A phenylalanine in a loop of the target, flagellar assembly factor FliW from the Cyanobacteriota/Melainabacteria group, lay against both a strand and the helix of an 86-residue minibinder.

Target sequence: MTTITGVPALQPITRELTFVEQGLLGFEALLRYELTVYDPETPFYWLRSLEDEQVAFVVMEPIWLLEDYDFELSEDDARLMAVTAPQDVFVLLLCTVPEEPLDMTANLLGPLVFNRHNNLGRQLILDRQRYPLRYPLFQPQDPETESPTSAAVSEPGAAS

Starting binder: NSKSRIKSTVLSVEEATKDKRVYIATIEDEDGNIVIIRIEVVKDENGDIEVYIDYEVKGEMNSSLYKMLYFTISIVVYLAKKILNQ

The two are predicted to dock like this:
């Protein structure tokens, strides 16, 4: 069991990624993808299928959302990807890109894990009790909390 | 400054019209420091996009908050521009 933690940031270059044995959930037959940097100052990449031009995903690195995104890589997956140390991997999260920014989510349940040296990878399925499928990039604000009409002076700087 | 983890990023829509999007974002770390950001994206009559950003810090600005501030602005501006250019 290899625990993945503290993964270095991906360099912003185009690369070809290959899923070992099966591709993404729901797209298992598509194995070869091109990872394209969208804008080097943004967290987004395009993950485009090289085998079906109509299939593309937006992905991002977890470091932008969480400082502690830790999980275990099985011995079987590590062997298939030729991973020998945690620093050999990089991680991508599938994003749902909606019309409104408020609705944007990232899949923390099913990270894409790749060996940075050979670009072989797998989609993992983590513990559903610990990792949400639709992690909101932004939380919605509660109604009527933005602008109270009556201002009270008794608001000590307490826990938030 | 010592490292601090981001506890939450809250986003709300203040205004949404055909030519204008205004968002308020609130980023809080686990130490209770807060950044509040107003992001205004406006399409003028010539079709040019203008972006106005204001923010306020309650507590201390640390590297984690600054990183998340930049990330939030980048995503929201990108998506707002996409909406306004439809």
């Amino acid at each position: 069991m290899t625990t993945i933690t503290g993964v270095p940031a991906l360099q912003p270059i185009t690369r070809e990624l290959t899923f070992v044995e099966q591709g993404l959930l729901g797209f298992e037959a598509l194995l070869r993808y091109e990872l394209t940097v969208y804008d080097p100052e943004t967290p987004f990449y395009w993950l485009r299928s090289l085998e079906d031009e109509q299939v593309a995903f937006v992905v991002m690195e977890p470091i932008w959302l969480l400082e502690d995104y830790d999980f275990e890589l099985s011995e079987d997956d590590a062997r298939l990807m030729a991973v020998t140390a945690p620093q050999d991997v990089f991680v991508l999260l599938l994003c749902t890109v909606p019309e409104e920014p408020l609705d944007m989510t990232a899949n923390l349940l099913g990270p894409l894990v790749f060996n940075r040296h050979n670009n072989l990878g797998r989609q993992l399925i983590l513990d559903r009790q610990r990792y949400p499928l639709r992690y909101p990039l932004f939380q919605p604000q509660d109604p009527e909390t933005e602008s109270p009409t009556s201002a009270a002076v008794s608001e000590p700087g307490a826990a938030s | 400054n010592s490292k601090s983890r981001i506890k939450s990023t809250v986003l709300s829509v203040e205004e949404a019209t055909k030519d204008k999007r205004v968002y308020i974002a609130t980023i809080e770390d686990e130490d209770g420091n807060i950044v509040i950001i107003r992001i205004e994206v406006v399409k003028d009559e010539n079709g040019d996009i203008e972006v106005y950003i204001d923010y306020e810090v309650k507590g201390e600005m640390n590297s984690s908050l600054y990183k998340m501030l930049y990330f939030t602005i980048s995503i929201v501006v990108y998506l707002a521009k996409k909406i306004l250019n439809q």

That residue, target F138, belonged to a hydrophobic surface that included F44, W64 and P101 and was bordered by acidic loop residues. Nothing was measured in a lab: all structures and outcomes here were computed predictions. Each round made one substitution in the working design, the best binder up to that point.

## Round 1: R5Y

Against the starting design, R5Y was predicted to give a poorer binder. Binder R5, in a loop, had formed a salt bridge with target D68. The variant could not be placed reliably on the target, but losing the positive charge was a plausible cause. R5 stayed.

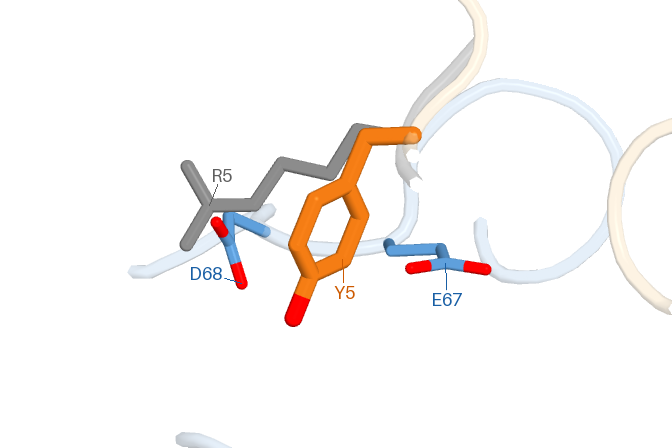
R5Y laid onto the earlier pose near target E67 and D68, with the old side chain gray, the new one orange and target residues blue. Only one of the repeated predictions is pictured each time, with dashes for its possible hydrogen bonds; the text counts only contacts that most of the models share.

## Round 2: Y23A

With Y23A, predicted affinity fell far below that of the working design. On the binder's second strand, Y23 had hydrogen-bonded to target E100 and rested against P101. Alanine has neither the hydroxyl nor the ring for those jobs, which may explain the loss, although its pose was uncertain.

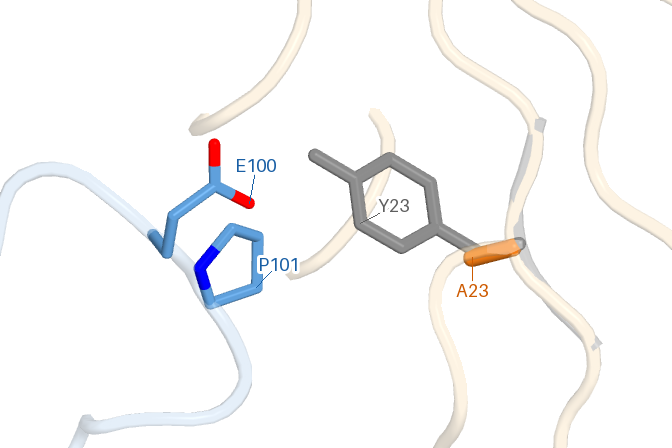
Y23A laid onto the earlier pose, with target E100 and P101.

## Round 3: L11F

Per the model, L11F probably impaired recognition of the target severely. Binder L11, on the first strand, had nestled among target P101, L102 and F138 while pairing its backbone with Q139. No dependable pose emerged for the variant; the bulkier, stiffer ring may not have fitted that space.

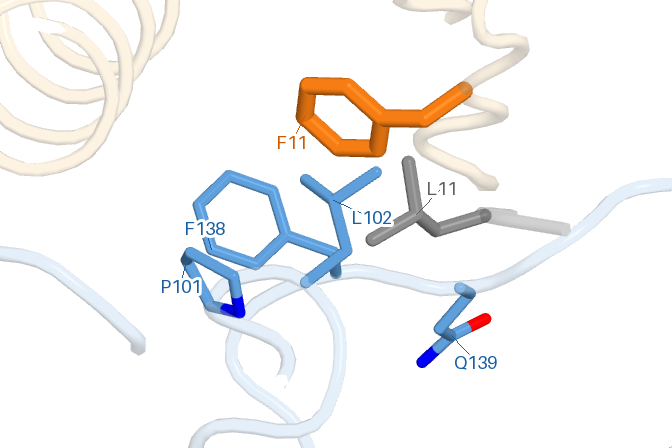
L11F with target P101, L102, F138 and Q139.

## Round 4: K82Y

In this binder, K82Y sharply reduced predicted binding. K82, on the binder's helix, had only grazed target V97, and the variant's placement was unresolved. So slight a contact did not explain so large a loss.

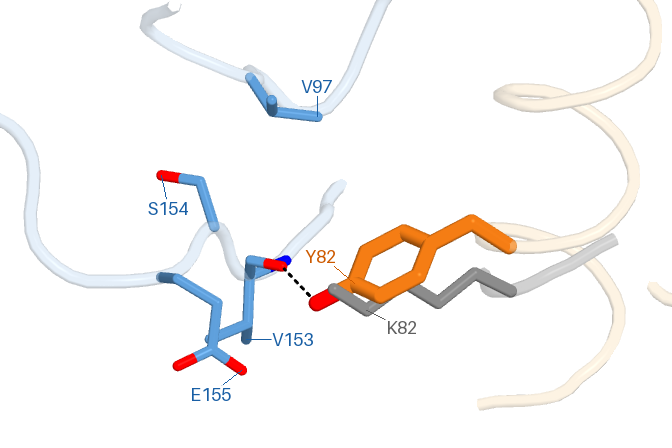
K82Y with target V97, V153, S154 and E155.

## Round 5: M68R

For modelled binding to the target, M68R was beneficial. Methionine at this helix position had merely brushed target W64, whereas arginine hydrogen-bonded to the backbone of target L65. A long side chain tipped with hydrogen-bond donors apparently suited an available carbonyl there. M68R entered the working design.

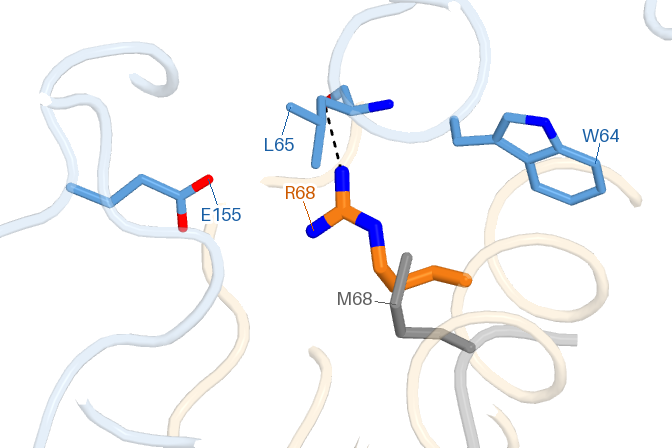
M68R with target W64, L65 and E155.

## Round 6: I37Y

I37Y was predicted to leave the binder poorer than the working design. I37, on the binder's third strand, had made no consistent target contact, and the variant had no trustworthy pose. Tyrosine might have disturbed the binder's own packing, but the contacts gave no answer.

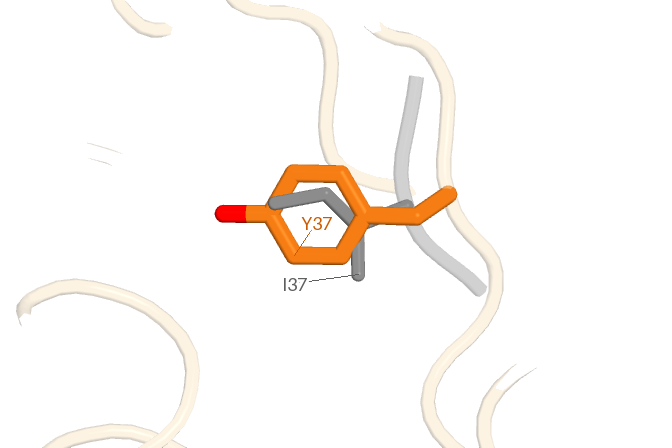
I37Y, with no target residue close enough to draw.

## Round 7: R68I

R68I lowered the computed affinity relative to the working design. The hydrogen bond to the backbone of target L65 disappeared, and isoleucine only skimmed target W64, as methionine had. That both hydrophobic residues trailed arginine suggested that the polar contact mattered. Binder R68 was kept.

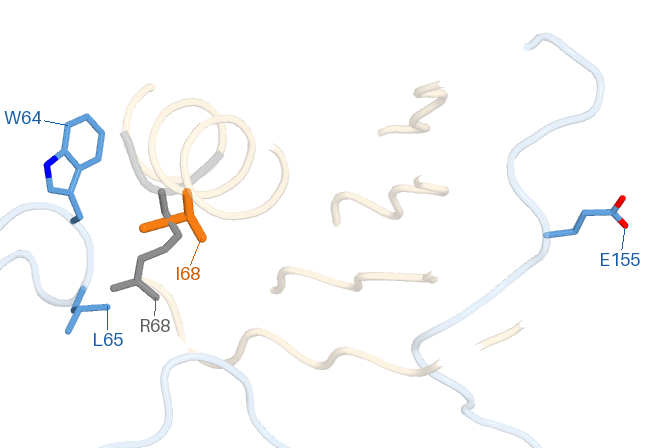
R68I with target W64, L65 and E155.

## Round 8: L79F

According to the model, L79F probably enhanced recognition of the target. Leucine on the binder's helix had leaned on target P101; phenylalanine also reached Y38, F44, V97 and M104, seemingly filling a hydrophobic hollow more completely.

The pose shifted as well. Binder Y23 regained its hydrogen bond to target E100, and binder F71 and I75 met target F138 and M104, respectively, while binder S74 lost a hydrogen bond to the backbone of target E41. The working design became M68R+L79F.

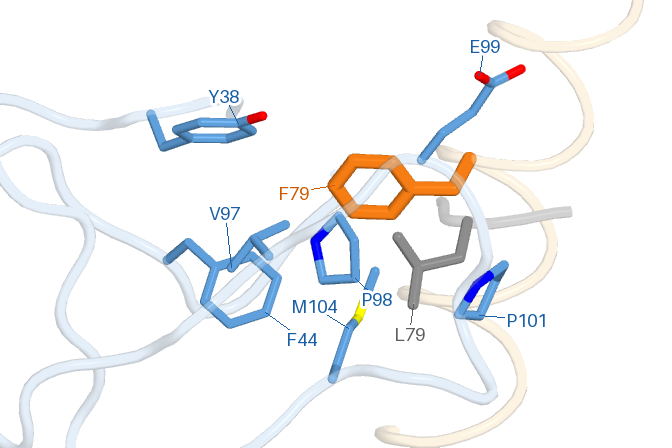
L79F with target Y38, F44, V97, P98, E99, P101 and M104.

## Round 9: S64L

S64L did not appreciably alter predicted binding. This helix position traded a hydrogen bond to target E67 for packing against the same residue. The pose moved, with binder Y78 gaining a hydrogen bond to target Y38 and binder F79 losing touch with that tyrosine, among other exchanges. These may have cancelled out, and S64 stayed.

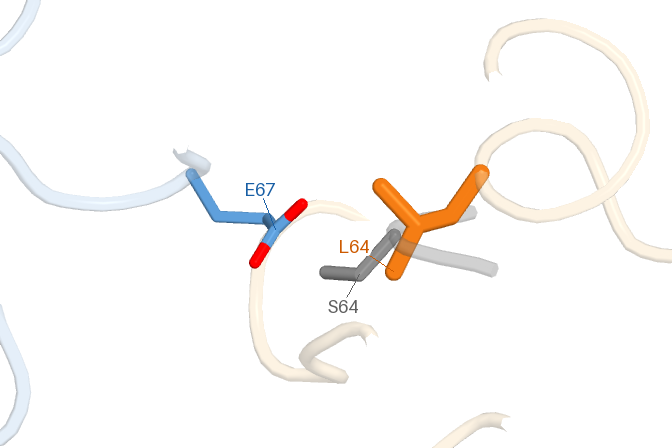
S64L beside target E67.

## Round 10: I83P

For predicted binding, I83P was very harmful. I83, late in the binder's helix, had lain against target E99, while proline made no lasting contact. Proline lacks a backbone NH and may have distorted the helix. In the shifted pose, binder L11 and S64 lost their hydrogen bonds to target Q139 and E67, respectively.

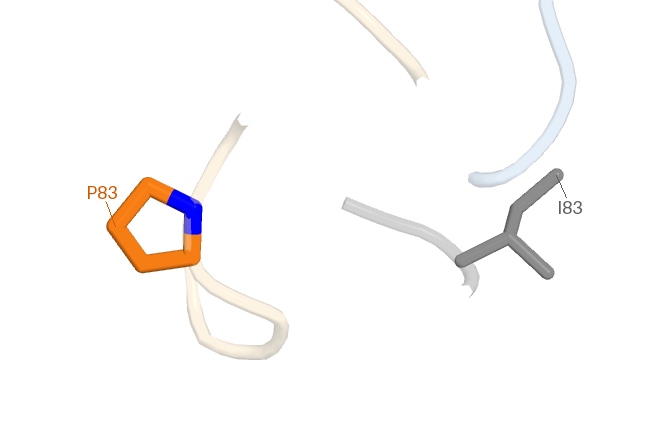
I83P, with the old binder laid onto the new pose and no target residue near enough to draw.

## Round 11: V76A

Against the working design, V76A was expected to make a poorer binder. Valine on the helix had lightly touched target P101 and F138, and alanine reached neither. Binder F71 also lost contact with target F138, so valine's bulk may have supported the surrounding hydrophobic packing.

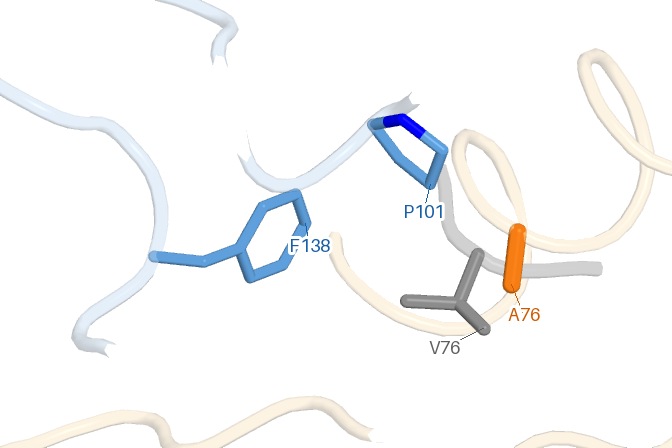
V76A with target P101 and F138.

## Round 12: V13G

With V13G, modelled affinity dropped steeply. Faint contacts from this first-strand position to target E100 and L102 vanished, as did the salt bridge from binder R21 and the hydrogen bond from binder Y23 to target E100. Glycine is a poor strand former and perhaps loosened the sheet presenting those side chains.

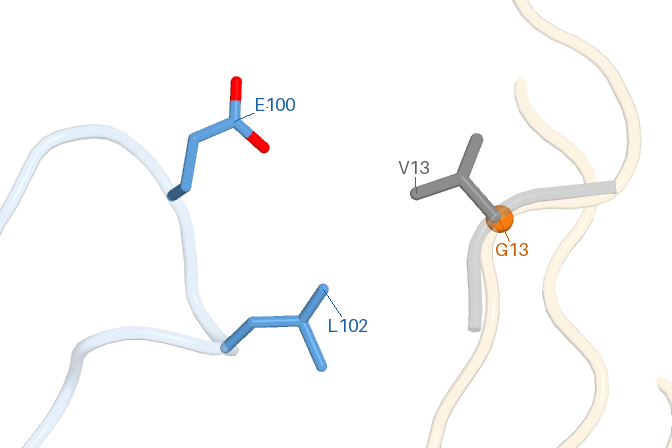
V13G with target E100 and L102.

## Round 13: E60D

Per the model, E60D probably left recognition of the target much weaker. Neither acid in this binder loop steadily touched the target, yet the pose moved, and binder Y23, F71 and I75 lost contacts with target E100, F138 and M104, respectively. Why a slightly shorter side chain did this remained unclear.

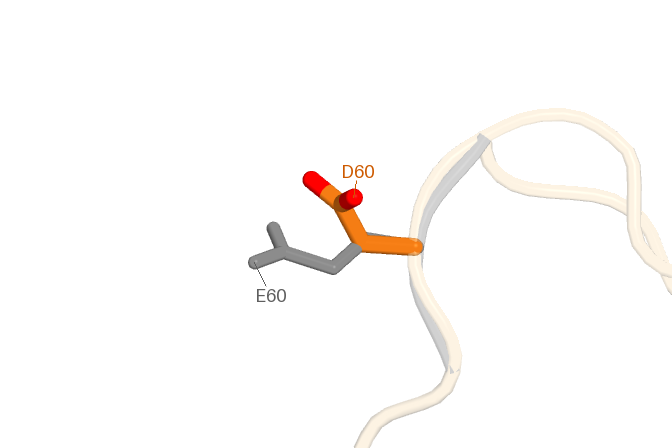
E60D, with the old binder laid onto the new pose and no target residue in drawing range.

## Round 14: V57G

In this binder, V57G reduced computed binding. Neither residue at this fourth-strand position engaged the target, but binder F79 parted from target Y38, and binder I83 from target E99. The effect was presumably indirect, through a more flexible sheet.

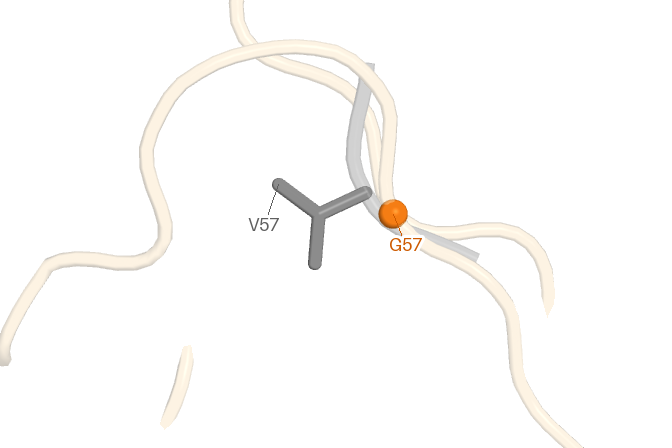
V57G, with no target residue near enough to show.

## Round 15: V76T

For binding as modelled, V76T was harmful. Threonine still grazed target F138 but no longer P101, and binder F79 lost contact with target Y38 and F44. Threonine resembles valine in shape but carries a hydroxyl; together with V76A, this suggested that the position needed both bulk and nonpolar character.

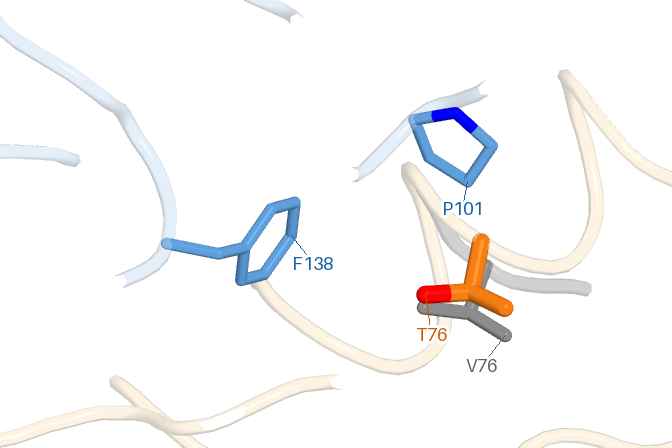
V76T with target P101 and F138.

## Round 16: D54E

Against the working design, D54E was predicted to yield a better binder. Neither aspartate nor glutamate, on the binder's fourth strand, held a target contact. Binder V76 did settle more firmly against target P101, though the contacts did not reveal how the longer acid helped. D54E was carried forward.

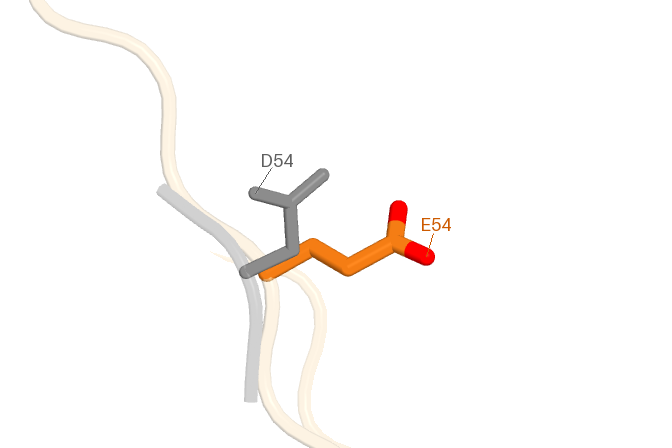
D54E, with no target residue close enough to draw.

## Round 17: I53Y

I53Y lowered the expected affinity relative to the working design. This fourth-strand position had no persistent target contact before or after. The pose shifted, and despite some new contacts, binder S12, Y23 and F71 lost their interactions with target Q141, E100 and F138, respectively. The larger ring may have strained the binder's fold.

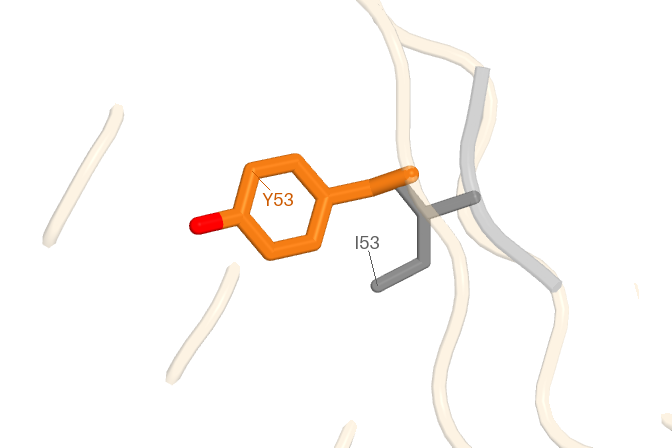
I53Y, with no target residue in drawing range.

## Round 18: S74K

The model indicated that S74K probably impaired recognition of the target. Serine on the binder's helix had scarcely met target E41, while lysine lay against it and formed a salt bridge. The added contacts did not explain the decline, although exposed salt bridges often repay little of the cost of immobilizing a lysine. S74 stayed.

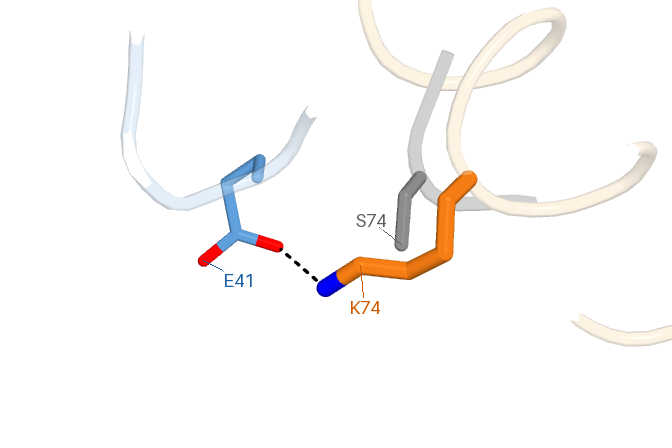
S74K beside target E41.

## The final design and what the predictions favored

The best design was M68R+L79F+D54E, predicted to bind far better than the start, with a confidently modelled interface.

Final binder: NSKSRIKSTVLSVEEATKDKRVYIATIEDEDGNIVIIRIEVVKDENGDIEVYIEYEVKGEMNSSLYKRLYFTISIVVYFAKKILNQ

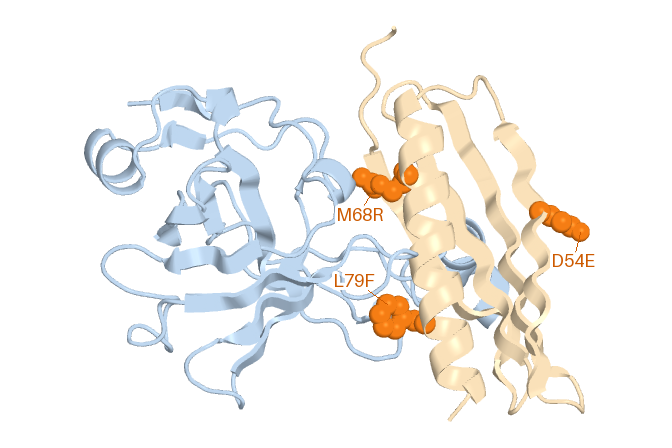
The final complex, with the target pale blue, the binder pale orange and side chains that differ from the start as orange spheres.

The predictions favored a hydrophobic helix face, with binder F71, I75 and F79 covering the target surface around F44, W64, P101 and F138. On the binder, phenylalanine outdid leucine at 79, valine outdid smaller or more polar residues at 76, and arginine at 68 supplied a hydrogen bond to the target backbone. Position 64 tolerated serine or leucine.

Beside the helix, the favored design paired the backbones of binder T9 and L11 with target Q139, with leucine preferred to phenylalanine at 11. It met target acids with positive charges or hydrogen-bond donors: binder R5 for target D68, and binder R21 and Y23 for target E100. A new salt bridge alone was not enough, as lysine at binder 74 showed.

Elsewhere in the binder, the predictions preferred glutamate to aspartate at 54 and 60, for reasons the contacts left open. They argued against glycine at strand positions 13 and 57, tyrosine at 5, 37, 53 and 82, and proline at helix position 83.